# Side-chain swaps in a minibinder against a YokE-like PH domain-containing protein

The target is a YokE-like PH domain-containing protein from Chryseobacterium.

Target sequence: MKNIKPNFIEAKFRRSKLMLDKTKLWKTIDILKQQVISSKINLEYDEKELICFYNYDYWWLFTTKNLIVNDNKSLLYISLFEISKIDLPANIKNINHPEAYIDIYFQDKKVKLQLEKFSWPIMIEILKFVTPAKIIIK

Starting binder: SREKELIRELVREAREIAKSRDPEYREEIIFIINVLKLYIKYIDLSEDLRKVFRSALRELEEILRE

The two are predicted to dock like this:
């Protein structure tokens, strides 16, 4: 099993240098938000938090092993190794469109992952680095 | 603008990586190149920003040829 090195992923995100409002390195996120998220999840002993998108009732946490998604009603663990395909819908290109999302395929399931506007190029390149997924951009 | 300054810093960092003889410098520069390509191709940037991104991309590709 390939071990993901946290500092490499954190450095890649930091090097993007684009100012994002809702997407941040875990270690820079407000402690109260960290506590809310930490109270709801269980991580393995060698699993490290890396990048977090936080929008109150909807958040996701990218770790060295999982993408953990909280949608108001459910908490979903997606193993990075099991992600097989990522689709970018055509509307992700529209700078004026209020919604940005990508479709994550894992096992026999599909989930829509909300992304902060302008973050998707960085997140896609990170996901290419750490998952076996085929990336499809229309 | 702030976006232009950030791109210039990104290119400066890539040049420092290339100088450092880090054994993985090509992978790090390729990562940056791929991010810029996605912005140029798929994001509706202002023409001013698009020119800055294209210039940065050319400079980074030149570093890889060295």
């Amino acid at each position: 099993m390939k071990n993901i090195k946290p500092n490499f992923i954190e450095a890649k995100f930091r090097r993007s240098k684009l100012m994002l409002d809702k997407t941040k390195l875990w270690k820079t996120i407000d402690i109260l938000k960290q506590q809310v998220i930490s109270s709801k999840i269980n991580l393995e002993y060698d699993e490290k938090e890396l990048i977090c998108f936080y929008n109150y009732d909807y958040w996701w946490l990218f770790t060295t092993k999982n993408l953990i998604v909280n949608d108001n009603k459910s908490l979903l663990y997606i193993s990075l190794f099991e992600i097989s395909k990522i689709d970018l819908p055509a509307n992700i290109k529209n700078i004026n469109h209020p919604e940005a999302y990508i479709d994550i395929y894992f096992q026999d399931k599909k989930v829509k992952l909300q992304l902060e506007k302008f973050s998707w190029p960085i997140m896609i390149e990170i996901l290419k680095f750490v998952t076996p997924a085929k990336i499809i951009i229309k | 603008s702030r976006e232009k300054e950030l791109i210039r810093e990104l290119v400066r960092e890539a040049r420092e990586i290339a100088k450092s003889r880090d054994p993985e410098y090509r992978e790090e520069i390729i990562f940056i190149i791929n991010v810029l390509k996605l912005y140029i191709k798929y994001i509706d940037l202002s023409e001013d920003l698009r020119k800055v991104f294209r210039s940065a991309l050319r400079e980074l590709e030149e570093i890889l040829r060295e």

All structures and binding effects here are computational predictions, with no experimental measurement behind them.

## E to H at position 24, L to T at position 38

The predicted outcome for these swaps, relative to the starting binder, is a loss. In the binder's second helix, H24 rests against target F8, which E24 only grazes. T38 keeps target W120 and P121 but no longer reaches E125. The shorter side chain may be responsible, although neither swap is tested alone.

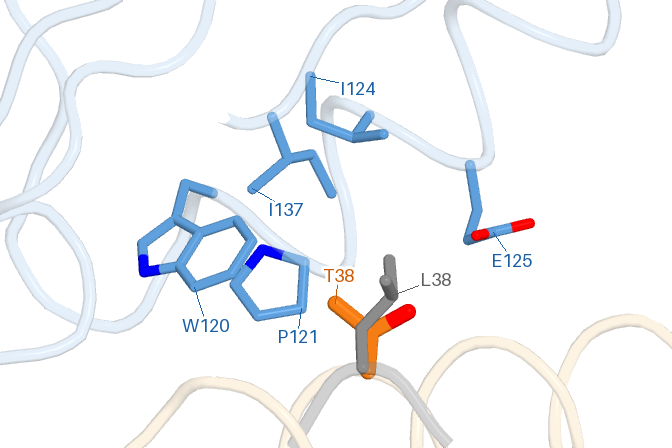
L to T at position 38 (old side chain gray, new orange), with target W120, P121 and E125 in blue. Dashes in these pictures mark polar contacts in a single prediction; the text goes by what most predictions agree on, which may be fewer bonds.

## E to N at position 3, I to L at position 17

With this pair introduced, predicted affinity rises. In the first helix, N3 gains a light touch on target M19, while position 17 loosens against R15. Binder E27 also settles against target F129. These small shifts do not single out a cause. Both swaps enter the running best.

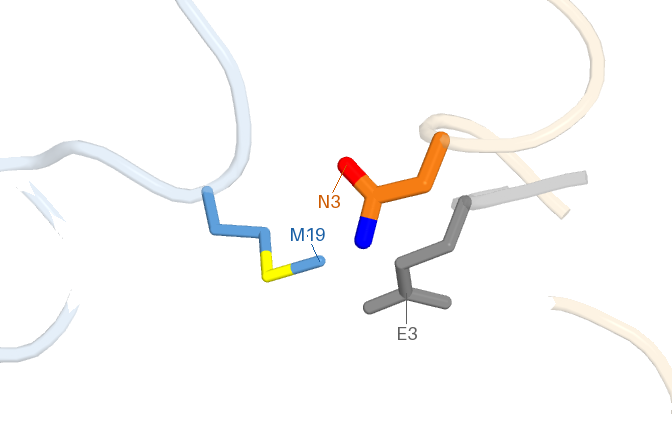
E to N at position 3, with target M19.

## L to F at position 6, E to G at position 28

The computed effect on binding is strongly detrimental, and the candidate cannot be placed reliably on the target. Previously, binder L6 lies against target L18, and E28 forms salt bridges with K12 and R15. Glycine removes that charge and may weaken the helix, while phenylalanine may crowd L18.

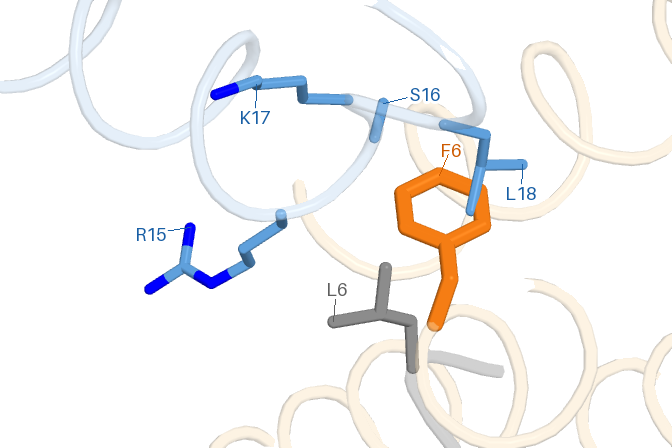
L to F at position 6, overlaid on the earlier pose, with target R15, S16, K17 and L18.

## L to M at position 10, L to I at position 38

Against the running best, the modelled outcome is a loss. Binder M10 reaches target S16 and L18, where leucine only brushes R15. I38 retains target W120, P121 and E125, so the contacts leave the decline unexplained.

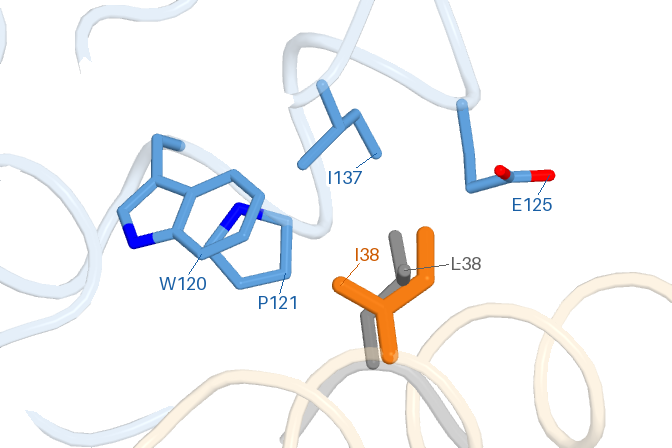
L to I at position 38, with target W120, P121 and E125.

## L to P at position 17, Y to A at position 42

With these swaps, expected affinity falls. P17 loses touch with target R15, and A42 exchanges target K93, W120 and I137 for I95. Neighboring binder I43 leaves target F118 and W120. Lost aromatic packing and proline's disruption of a helix are both plausible causes.

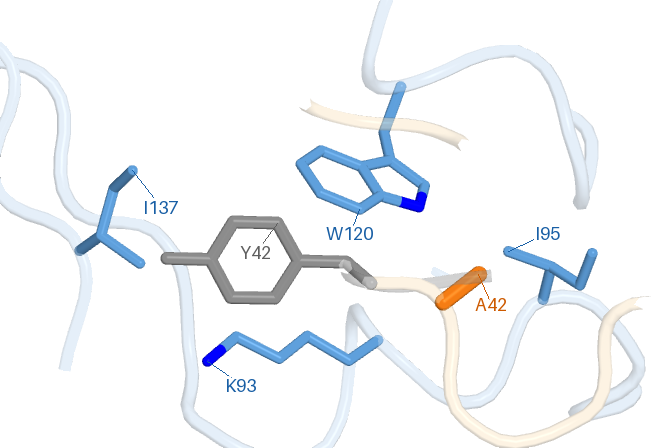
Y to A at position 42, with target K93, I95, W120 and I137.

## I to L at position 43

The predicted effect of this swap is detrimental. This binder loop residue keeps target F118 and W120 and adds K93, so lost contacts are not the explanation. Isoleucine's branching near the backbone may suit the loop better.

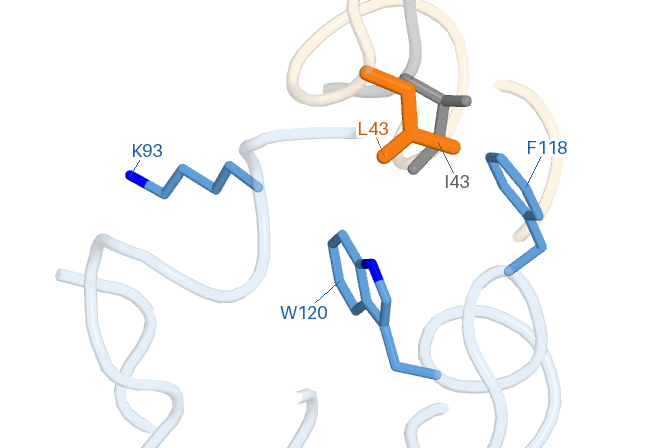
I to L at position 43, with target K93, F118 and W120.

## L to Y at position 17, L to A at position 36

The computed outcome, compared with the running best, is a large loss. Y17 lies more fully against target R15, but binder I7 loses target L18. Position 36 has no stable target contact either way, so alanine might instead weaken the binder's own packing.

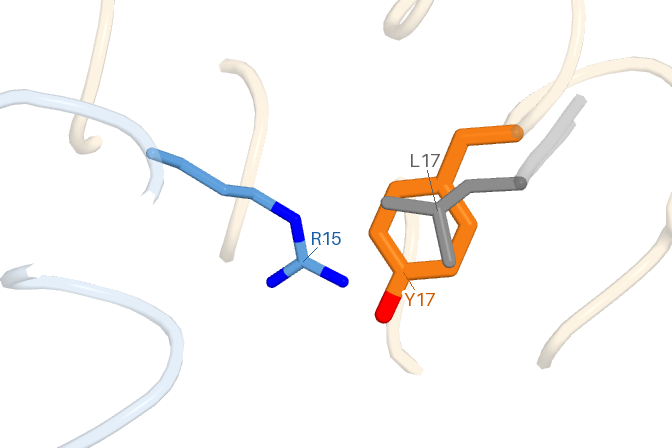
L to Y at position 17, with target R15.

## I to L at position 32

With this swap alone, modelled affinity rises. Binder L32 sits against target R15 and S16, which isoleucine only skims, and binder D44 picks up target I95. Leucine branches farther from the backbone and probably fills this space better. The candidate becomes the running best.

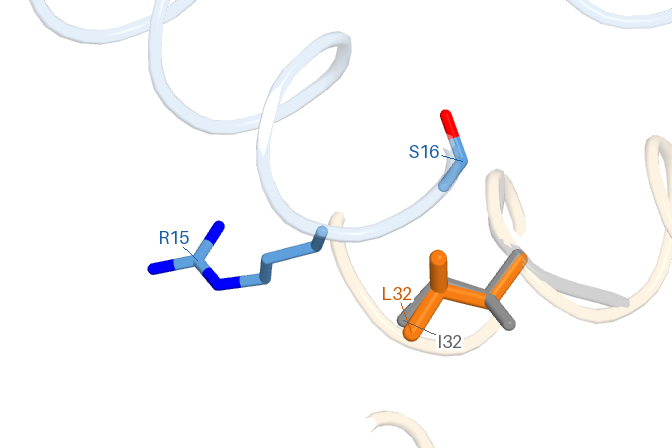
I to L at position 32, with target R15 and S16.

## E to K at position 27, L to V at position 45

The expected effect on binding is strongly unfavorable. Position 27 gives up its salt bridge to target K12 and its contact with F129, while position 45 loses a faint touch on M19. Placing a positive charge near K12 is the likelier cause, though it is not isolated.

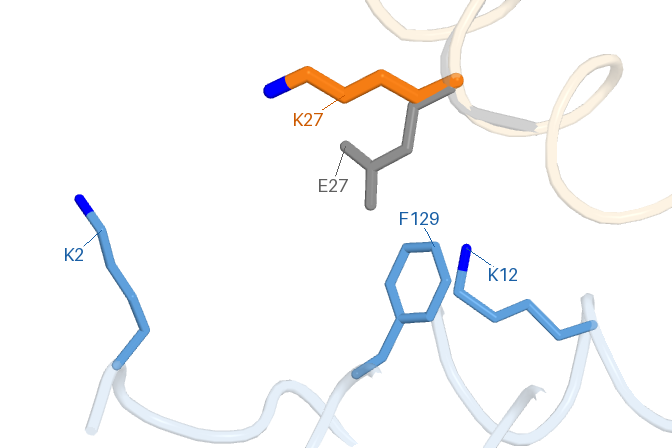
E to K at position 27, with target K2, K12 and F129.

## L to E at position 10

Relative to the running best, the predicted result is a large loss. E10 leans on target R15 without forming a salt bridge, where leucine lightly meets R15 and S16. Binder I7, E13 and L17 lose target L18, R14 and R15, respectively, suggesting that the charge unsettles the first helix's fit.

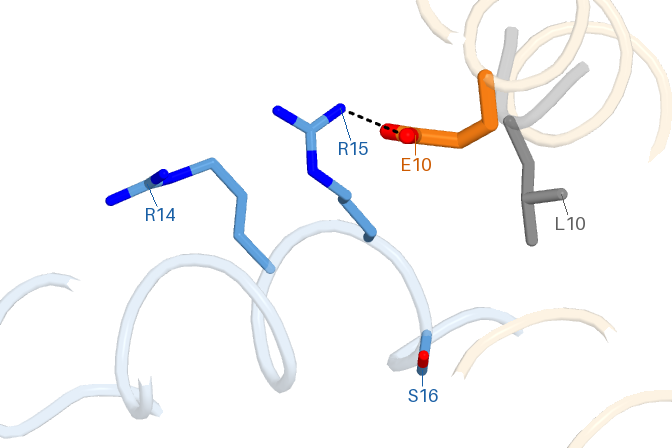
L to E at position 10, with target R14, R15 and S16.

## L to M at position 10, Y to M at position 39

With both methionines introduced, computed affinity rises. M10 rests on target S16. Position 39 trades a hydrogen bond to the target F118 backbone for packing against F118 and I122, while keeping L18 and P121. Flexible methionine may conform better to this nonpolar patch, but the two contributions cannot be separated. Both swaps join the running best.

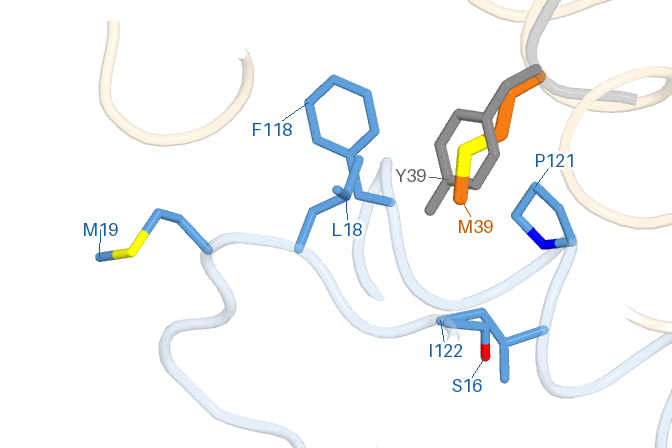
Y to M at position 39, with target L18, F118, P121 and I122.

## F to L at position 31, V to A at position 35

The modelled effect is severely detrimental, and no dependable bound arrangement emerges. In the running best, F31 contacts target K12, E125 and I126, and V35 contacts P121, I122 and E125. Shrinking both probably hollows out the second helix's binding face.

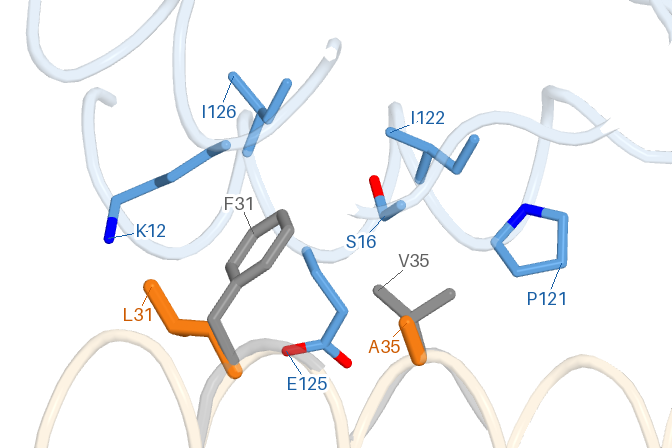
F to L at position 31 and V to A at position 35, overlaid on the earlier pose, with target K12, P121, I122, E125 and I126.

## F to W at position 31, F to I at position 53

The predicted outcome against the running best is a large loss. W31 keeps phenylalanine's partners and adds a hydrogen bond to target S16, but binder L32, V35 and M39 lose target R15, P121 and F118, respectively. The larger ring may displace the helix. In the third helix, I53 loses target L18, which may also contribute.

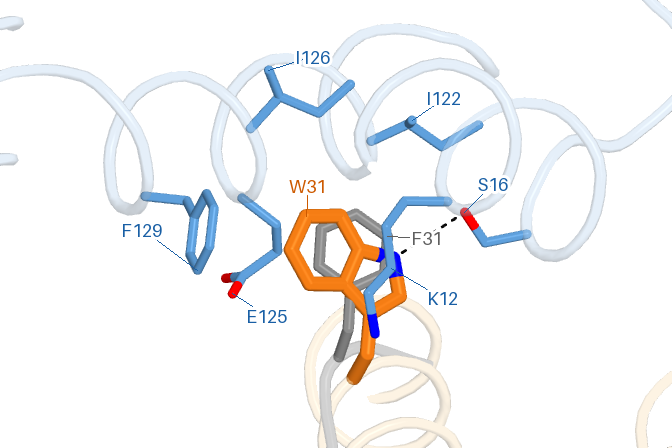
F to W at position 31, with target K12, S16, E125 and I126.

## I to V at position 7

With this swap, expected affinity holds about steady. The shorter V7 loosens against target L18, while binder L17 regains target R15, perhaps compensating. The running best keeps I7.

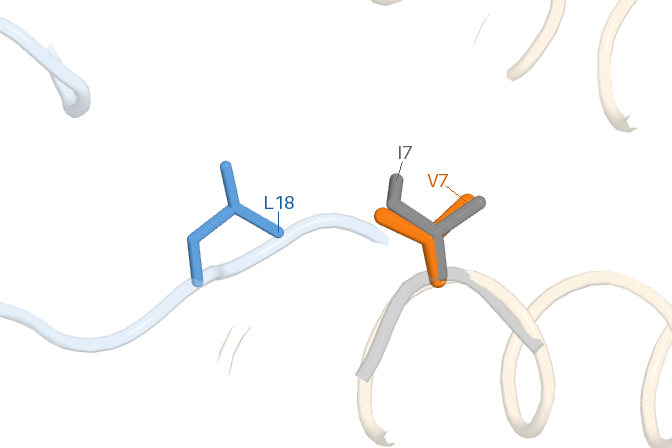
I to V at position 7, with target L18.

## F to S at position 31

The computed effect is strongly detrimental. S31 hydrogen-bonds to target K12 but forfeits the ring's packing against K12, E125 and I126. Binder L38 also loses target I124 and E125, and M39 loses F118. A small polar group apparently cannot replace the phenyl ring.

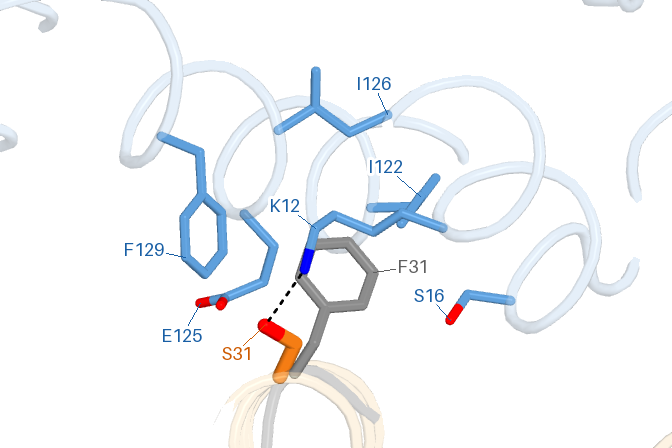
F to S at position 31, with target K12, E125 and I126.

## M to I at position 10, L to Y at position 32

Compared with the running best, the modelled outcome is a large loss, and the binder's placement becomes uncertain. Beforehand, M10 and L32 both meet target S16, with L32 also on R15. Bulky tyrosine or stiffer isoleucine may fit this shared space poorly.

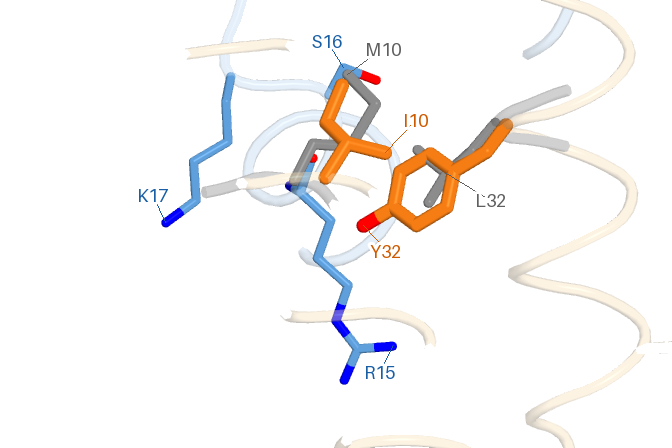
M to I at position 10 and L to Y at position 32, with target R15, S16 and K17.

## What the target wants from a binder

The overall best design carries N3, M10, L17, L32 and M39. It is predicted to bind far better than the starting binder, with a confidently modelled interface.

Best sequence: SRNKELIREMVREARELAKSRDPEYREEIIFLINVLKLMIKYIDLSEDLRKVFRSALRELEEILRE

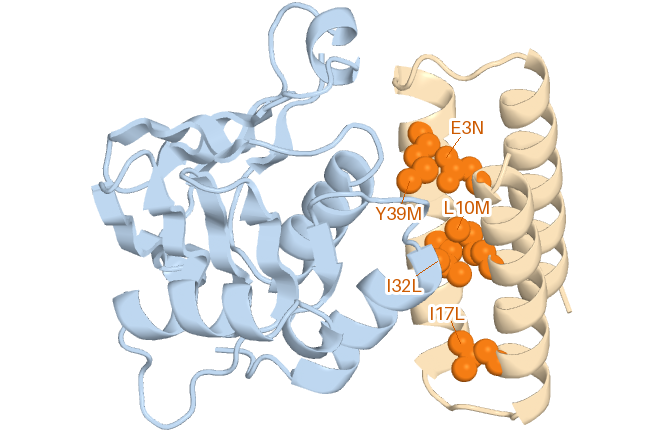
The whole complex, with the target pale blue, the binder pale orange and side chains that differ from the start as orange spheres.

The predictions favor a hydrophobic face on the binder's second helix, with F31, V35, L38, M39 and Y42 covering the target surface from F118 to I126. Beside it, acidic E27 and E28 pair with target K12, and E28 also with R15. Binder L32 and M10 fit around target S16, loop residue I43 covers F118 and W120, and L6, I7 and F53 meet L18.

Single swaps argue against serine at position 31, glutamate at 10 and leucine at 43. Paired swaps caution, less specifically, against removing the acids at 27 and 28, resizing F31, trimming Y42 or placing β-branched residues at 38. Shape appears to matter as well as hydrophobicity: the predictions prefer leucine over isoleucine at position 32, and the reverse at 43.